Client: One target arginine meets the starting binder through both backbone hydrogen bonds and a salt bridge. What surrounds it? The target is phosphoribosylformylglycinamidine (FGAM) synthase from Coriobacteriia, possibly a single domain.

Target sequence: MGLFGFGKKKSPTYTYKMLFSSPFNYERDHQIKSLALKRLNDAGVVVSNTKTTVMGPGAKSEFTGEPGEAIIITNDAIDGRASFMTIEVKTNEASAEAINAAFADIKSILFDADIFFREF

Starting 68-residue minibinder: MKRIILFILDKDGKAAQRPNDIIVPDGEERERAREVFEKDADELEARGIDDLLGVVFTEDDSYFVLRR

Structure prediction before any mutation:
Amino acid sequence: MGLFGFGKKKSPTYTYKMLFSSPFNYERDHQIKSLALKRLNDAGVVVSNTKTTVMGPGAKSEFTGEPGEAIIITNDAIDGRASFMTIEVKTNEASAEAINAAFADIKSILFDADIFFREF
Amino acid sequence: MKRIILFILDKDGKAAQRPNDIIVPDGEERERAREVFEKDADELEARGIDDLLGVVFTEDDSYFVLRR
């Protein structure tokens, strides 16, 4: 128990890290982010605003909604041969179980489409 | 002690071997990763796998690359 008015409750944050064994590609980046957004929204992370910053080579997309609800996806190009994507989820609405199930579903769908990565 | 994970990628971005999960003394992450990378890269190059890139992930979710 902290001092009232000084303790700020933060939304839980969940992170999923993926090292893709293929070069950064903007079309693939968009496709993966769209899949992630869909699955995380279905899990209860309701977001409506989007801001994408292209940082060559790489891109960061921020999806936000009500305070405490956000999906932040960063995808860094690595030497023209790989990319490193991080999905960060902030939510008060979705459960940890639902978020982790969404990450597993995203992995399954990507692997079924021959889009491989190492999680860690 | 700190944990680092070293991936060694070939020219196509595929893992040339299993990643190394290495426990190193604080502040020695880069030096220890370089030692492992050089040794493993020598072995891989002896097997005909060249143009290798090391990618090292640290506990603070940052990464750095190592080149021959």

Consultant: That is Arg81, held by binder Asp10 and Asp51. The binder's strands cover a hydrophobic target patch of Leu19, Ile78, Phe84 and Phe120, bordered by charged residues. Every structure and outcome here is computed rather than measured.

Client: Call the best design so far the template. Would the swap D12T be a step backward?

Consultant: No, the prediction is more like standing still, so the template stays. Aspartate or threonine at this binder loop position only grazes target Ser21 and Arg81.

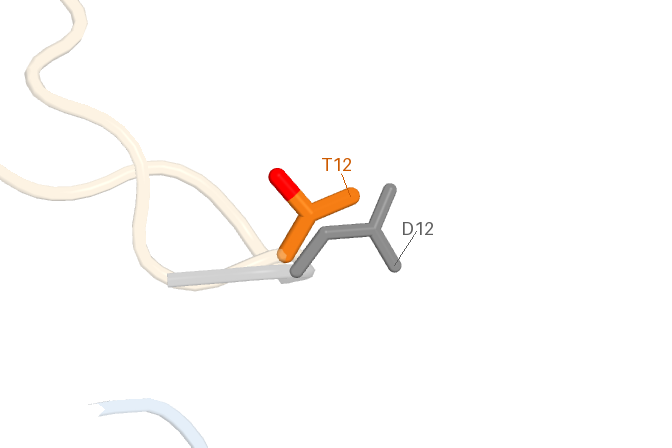
D12T, with no target residue near enough to draw; close-ups show old side chains gray, new ones orange and target residues blue. In every panel, a dashed line is a polar contact in that particular model; the text counts only contacts that most of the models share.

Client: Would D61N count as affinity-maturing?

Consultant: Yes, it matures predicted affinity and joins the template. Binder Asp61, on the fourth strand, forms a salt bridge with target Lys17, whereas asparagine lightly brushes target Thr15, Lys17, Phe84 and Glu88. Removing a negative charge near Glu88 may outweigh losing the bridge.

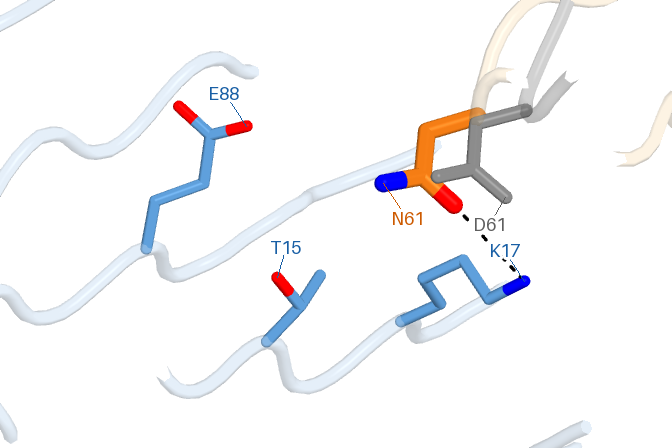
D61N beside target Thr15, Lys17 and Glu88.

Client: Which direction does affinity move with D10T?

Consultant: It is predicted to stay put, and so does the template. This binder loop residue hydrogen-bonds to target Arg81 through its backbone, which threonine does too.

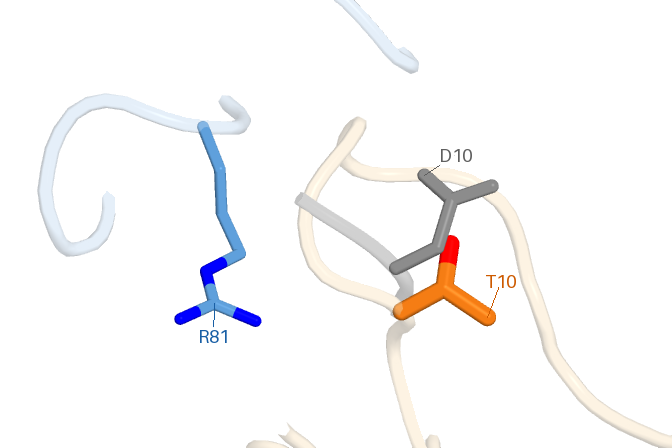
D10T beside target Arg81.

Client: If G13E goes in, is the complex more or less stable?

Consultant: Less stable, as modelled, so glycine stays. Binder Gly13 sits in a loop skimming target Ser21 and Arg81. Glutamate rests against Ser21, but accommodating a side chain may strain the loop.

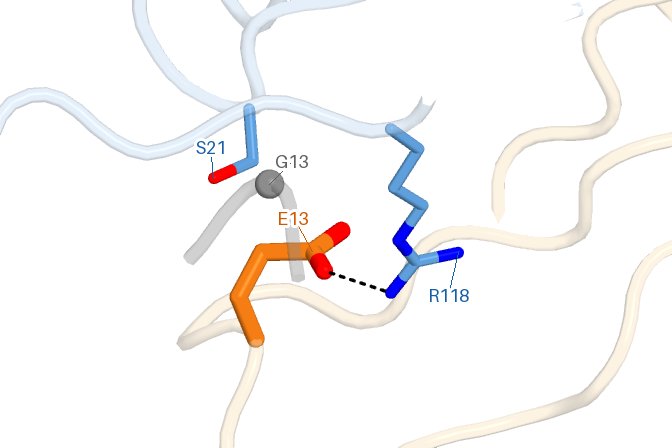
G13E near target Ser21 and Arg118, with the old binder laid onto the new pose.

Client: Would you expect D10E to destabilise the complex?

Consultant: No, stability likely stays the same. The backbone bond to target Arg81 persists, and binder Leu9 gains one to that arginine without evident benefit. The template keeps Asp10.

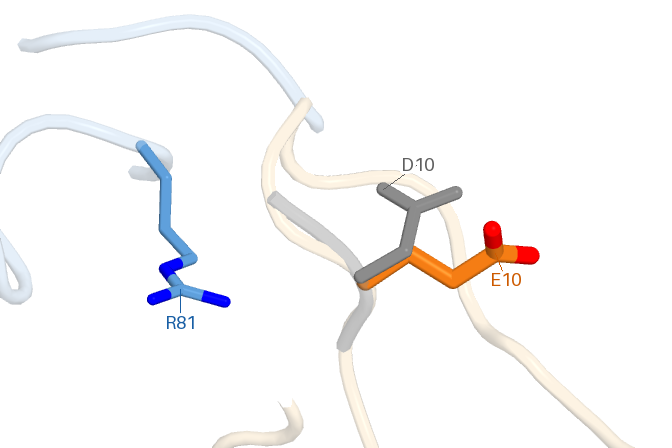
D10E beside target Arg81.

Client: Would F7Q with K11E be a step backward?

Consultant: Yes, predicted binding worsens sharply, and both are dropped. Binder Phe7, on the first strand, lies against target Leu19, Arg118 and Phe120, while binder loop residue Lys11 hardly reaches target Arg81. This design cannot be placed reliably on the target. Losing the ring is a plausible cause, but neither swap is tested alone.

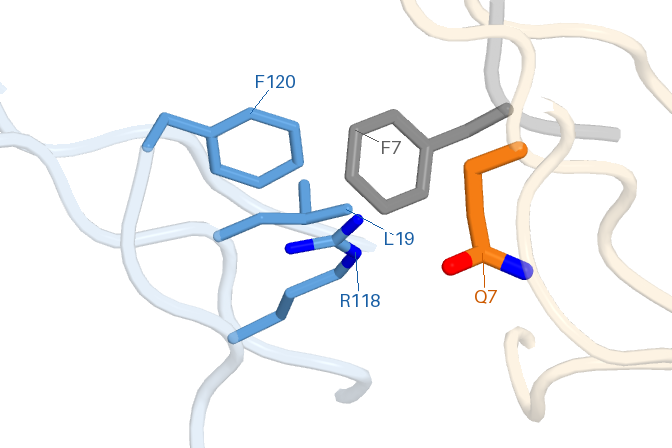
F7Q among target Leu19, Arg118 and Phe120.

Client: Does Y63A mature affinity?

Consultant: No, it severely erodes computed affinity, so tyrosine stays. Binder Tyr63, on the fourth strand, covers target Asp76, Ile78 and Phe84. Alanine probably leaves that surface bare, though its binding geometry is uncertain.

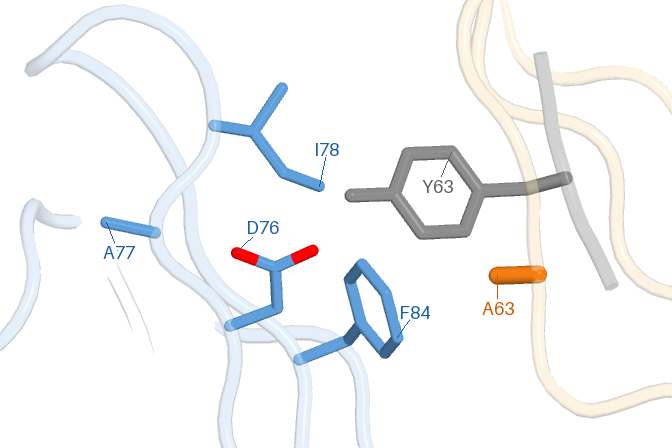
Y63A beside target Asp76, Ala77, Ile78 and Phe84.

Client: Where does affinity go with L53Q and Y63F together?

Consultant: Steeply downward in the prediction; neither is kept. Binder Leu53, on the third strand, leans on target Asp79 and Arg81. Glutamine makes that position polar, while phenylalanine keeps the ring of binder Tyr63 but removes its hydroxyl. No dependable arrangement emerges, and either swap could be responsible.

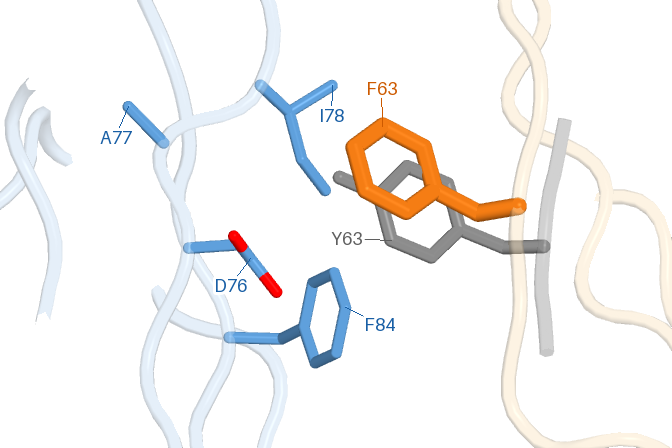
Y63F beside target Asp76, Ala77, Ile78 and Phe84.

Client: Is the complex more or less stable with G13L?

Consultant: Far less stable, by prediction, so the template stands. Glycine's light contact with target Ser21 and Arg81 gives way to an uncertain placement. Since glutamate also fares poorly, this binder loop probably needs glycine's small size or backbone freedom.

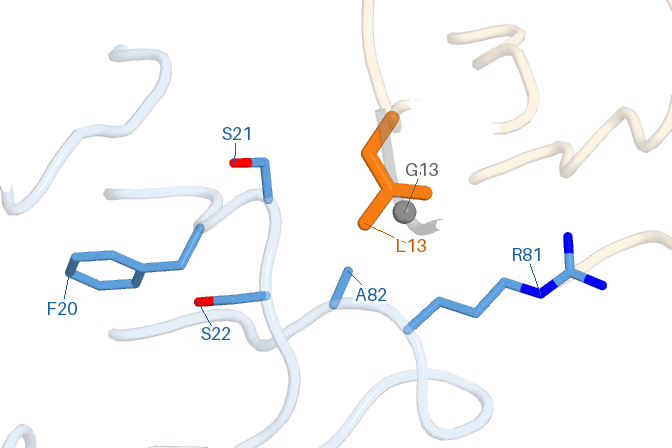
G13L near target Phe20, Ser21, Ser22, Arg81 and Ala82.

Client: Would you expect F57I to destabilise the complex?

Consultant: Yes, it is likely destabilised, and phenylalanine stays. Binder Phe57, on the third strand, nestles against target Leu19, Phe84 and Phe120. Isoleucine is hydrophobic too but may lack the reach; its own contacts cannot be trusted.

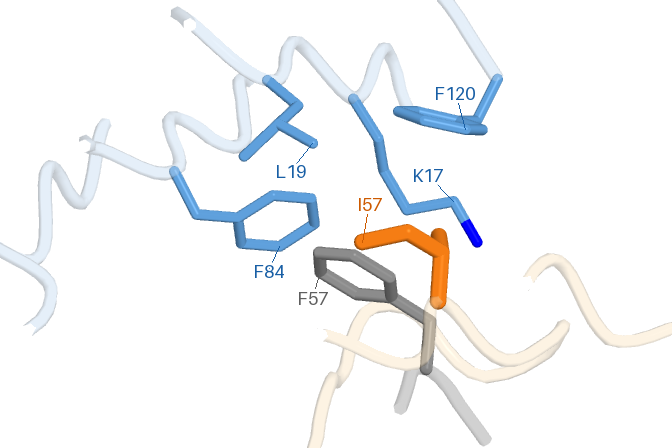
F57I among target Lys17, Leu19, Phe84 and Phe120.

Client: Is R30E a step backward?

Consultant: No, predicted binding holds level, leaving the template unchanged. This position on the binder's first helix makes no lasting target contact with either charge.

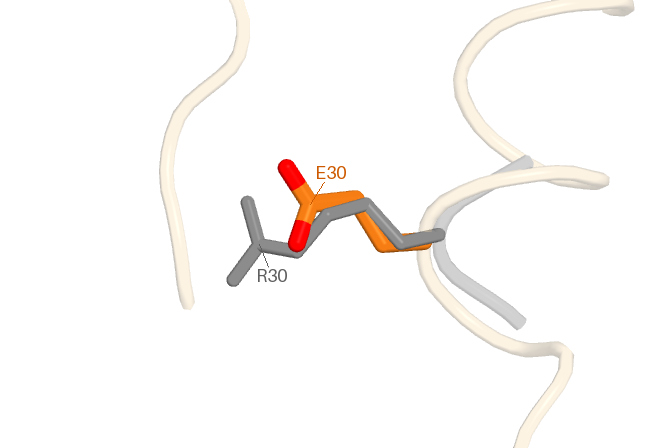
R30E, with no target residue close enough to draw.

Client: Would R18E be an affinity-maturing swap?

Consultant: Yes, modelled affinity improves, and this design becomes the template. Binder Arg18, in a loop, has no steady partner on the target, but glutamate forms a salt bridge with target Arg118. The reversal plausibly turns repulsion into attraction.

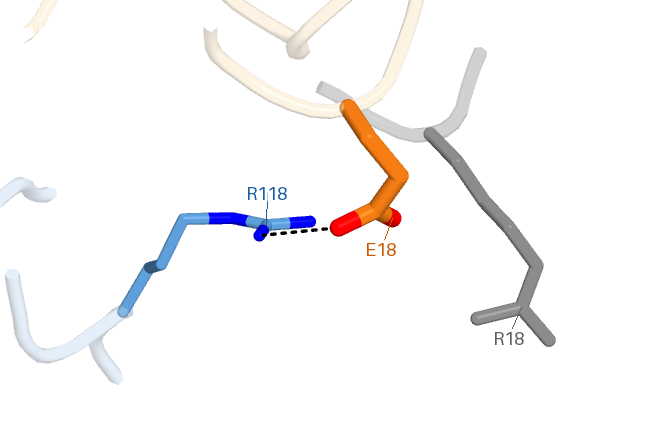
R18E beside target Arg118.

Client: Which way does affinity move with the reversion N61D?

Consultant: Downward, as computed, so asparagine stays. In this template, binder Asn61 hydrogen-bonds to target Glu88. Aspartate trades that for the salt bridge with target Lys17, again suggesting that a neutral hydrogen-bond donor better suits this mixed-charge spot.

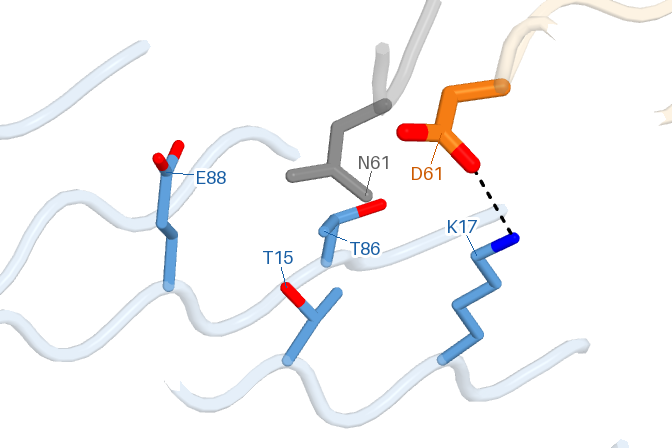
N61D among target Thr15, Lys17, Thr86 and Glu88.

Client: If F57V goes in, is the complex more or less stable?

Consultant: Much less stable in the model, so it is discarded. Valine still meets target Phe84 and Phe120 but loses Leu19, and binder Glu18 loses its bridge to target Arg118. Contacts do appear: binder Pro19 against target Arg118, binder Asn61 against target Thr15, and a backbone hydrogen bond from binder Thr58 to target Lys17. Apparently they cannot compensate. As with isoleucine, a smaller branched side chain seems a poor substitute for the ring.

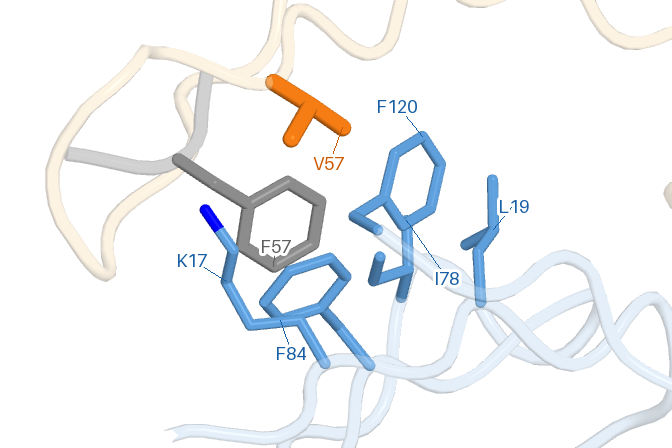
F57V among target Lys17, Leu19, Ile78, Phe84 and Phe120.

Client: Would you expect A15P with V55A to destabilise the complex?

Consultant: No, it is likely stabilised greatly, and both enter the template. In the binder loop, Ala15 grazes target Arg118, whereas proline grazes target Leu19 and Ser21. On the third strand, alanine keeps valine's contact with target Ile78. Binder Lys14, Pro19 and Phe57 newly settle against target Ser21, Arg118 and Ile78, respectively. Proline may stiffen the loop and alanine may allow a closer fit, but their contributions cannot be separated.

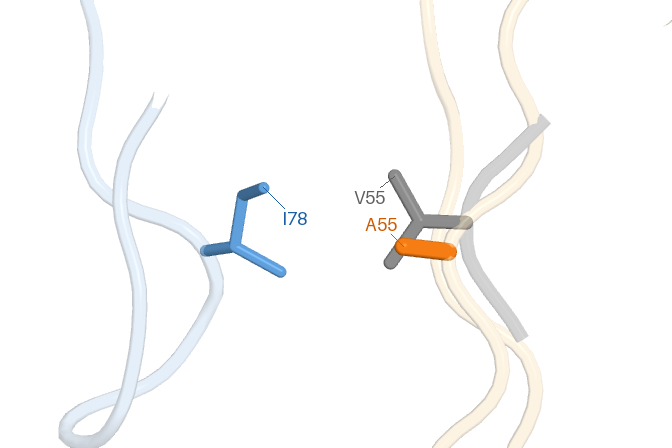
V55A beside target Ile78.

Client: Would R67M set the binder back?

Consultant: Yes, predicted binding worsens greatly, so arginine stays. Binder Arg67, in a loop, forms a salt bridge with target Asp79, which uncharged methionine scarcely contacts. The hydrogen bond from binder Tyr63 to target Asp76 also disappears, suggesting that the bridge steadies neighbouring contacts.

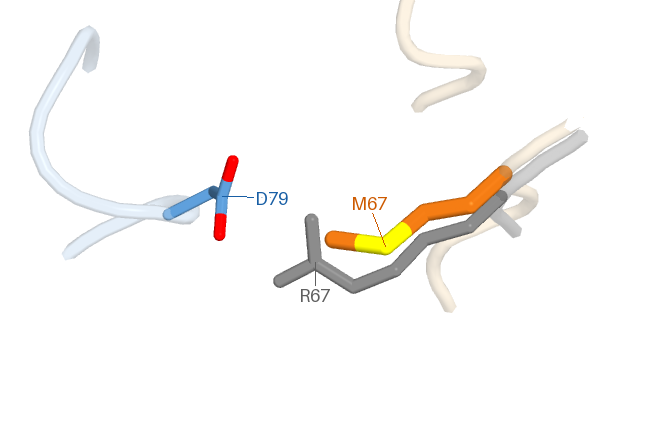
R67M beside target Asp79.

Client: Does G13E mature affinity on the current template?

Consultant: No, it erodes expected affinity badly and is dropped. Binder Gly13 now makes a backbone hydrogen bond to target Ser21, and with glutamate no convincing placement is found. The loop may now fit too closely to accept a side chain.

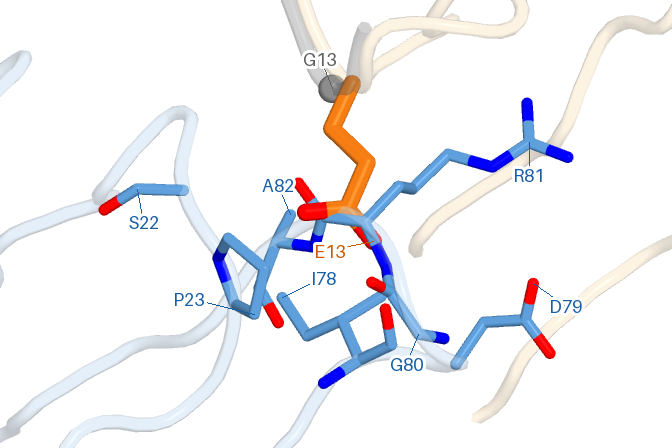
G13E laid onto the earlier design's pose, near target residues including Ser22, Pro23, Asp79 and Arg81.

Client: Which design is best overall?

Consultant: The one carrying A15P, R18E, V55A and D61N, predicted with a confident interface to bind far better than the start.

Its sequence: MKRIILFILDKDGKPAQEPNDIIVPDGEERERAREVFEKDADELEARGIDDLLGAVFTEDNSYFVLRR

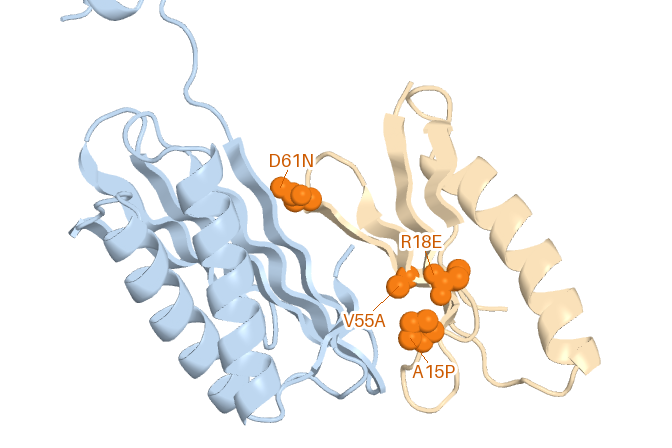
The final complex, with the target pale blue, the binder pale orange and side chains that differ from the start as orange spheres.

Client: What does this target want from a binder?

Consultant: The predictions favor broad hydrophobic side chains over target Leu19, Ile78, Phe84 and Phe120. Binder Phe57 and Tyr63 have the clearest support, with Ile5 and Phe7 completing the cover and Leu53 alongside.

Around that patch, they favor matched polar partners: binder Arg67 for target Asp79, binder Glu18 for target Arg118, and neutral binder Asn61 for target Glu88. Target Arg81 is held by binder Asp51, which goes untested, and by the backbone at binder position 10, where the side chain seems to matter little.

They also favor keeping binder Gly13 and taking Pro15 and Ala55 together. They argue against shrinking the rings at binder positions 57 and 63, adding bulk at 13, restoring the acid at 61 or removing the positive charge at 67.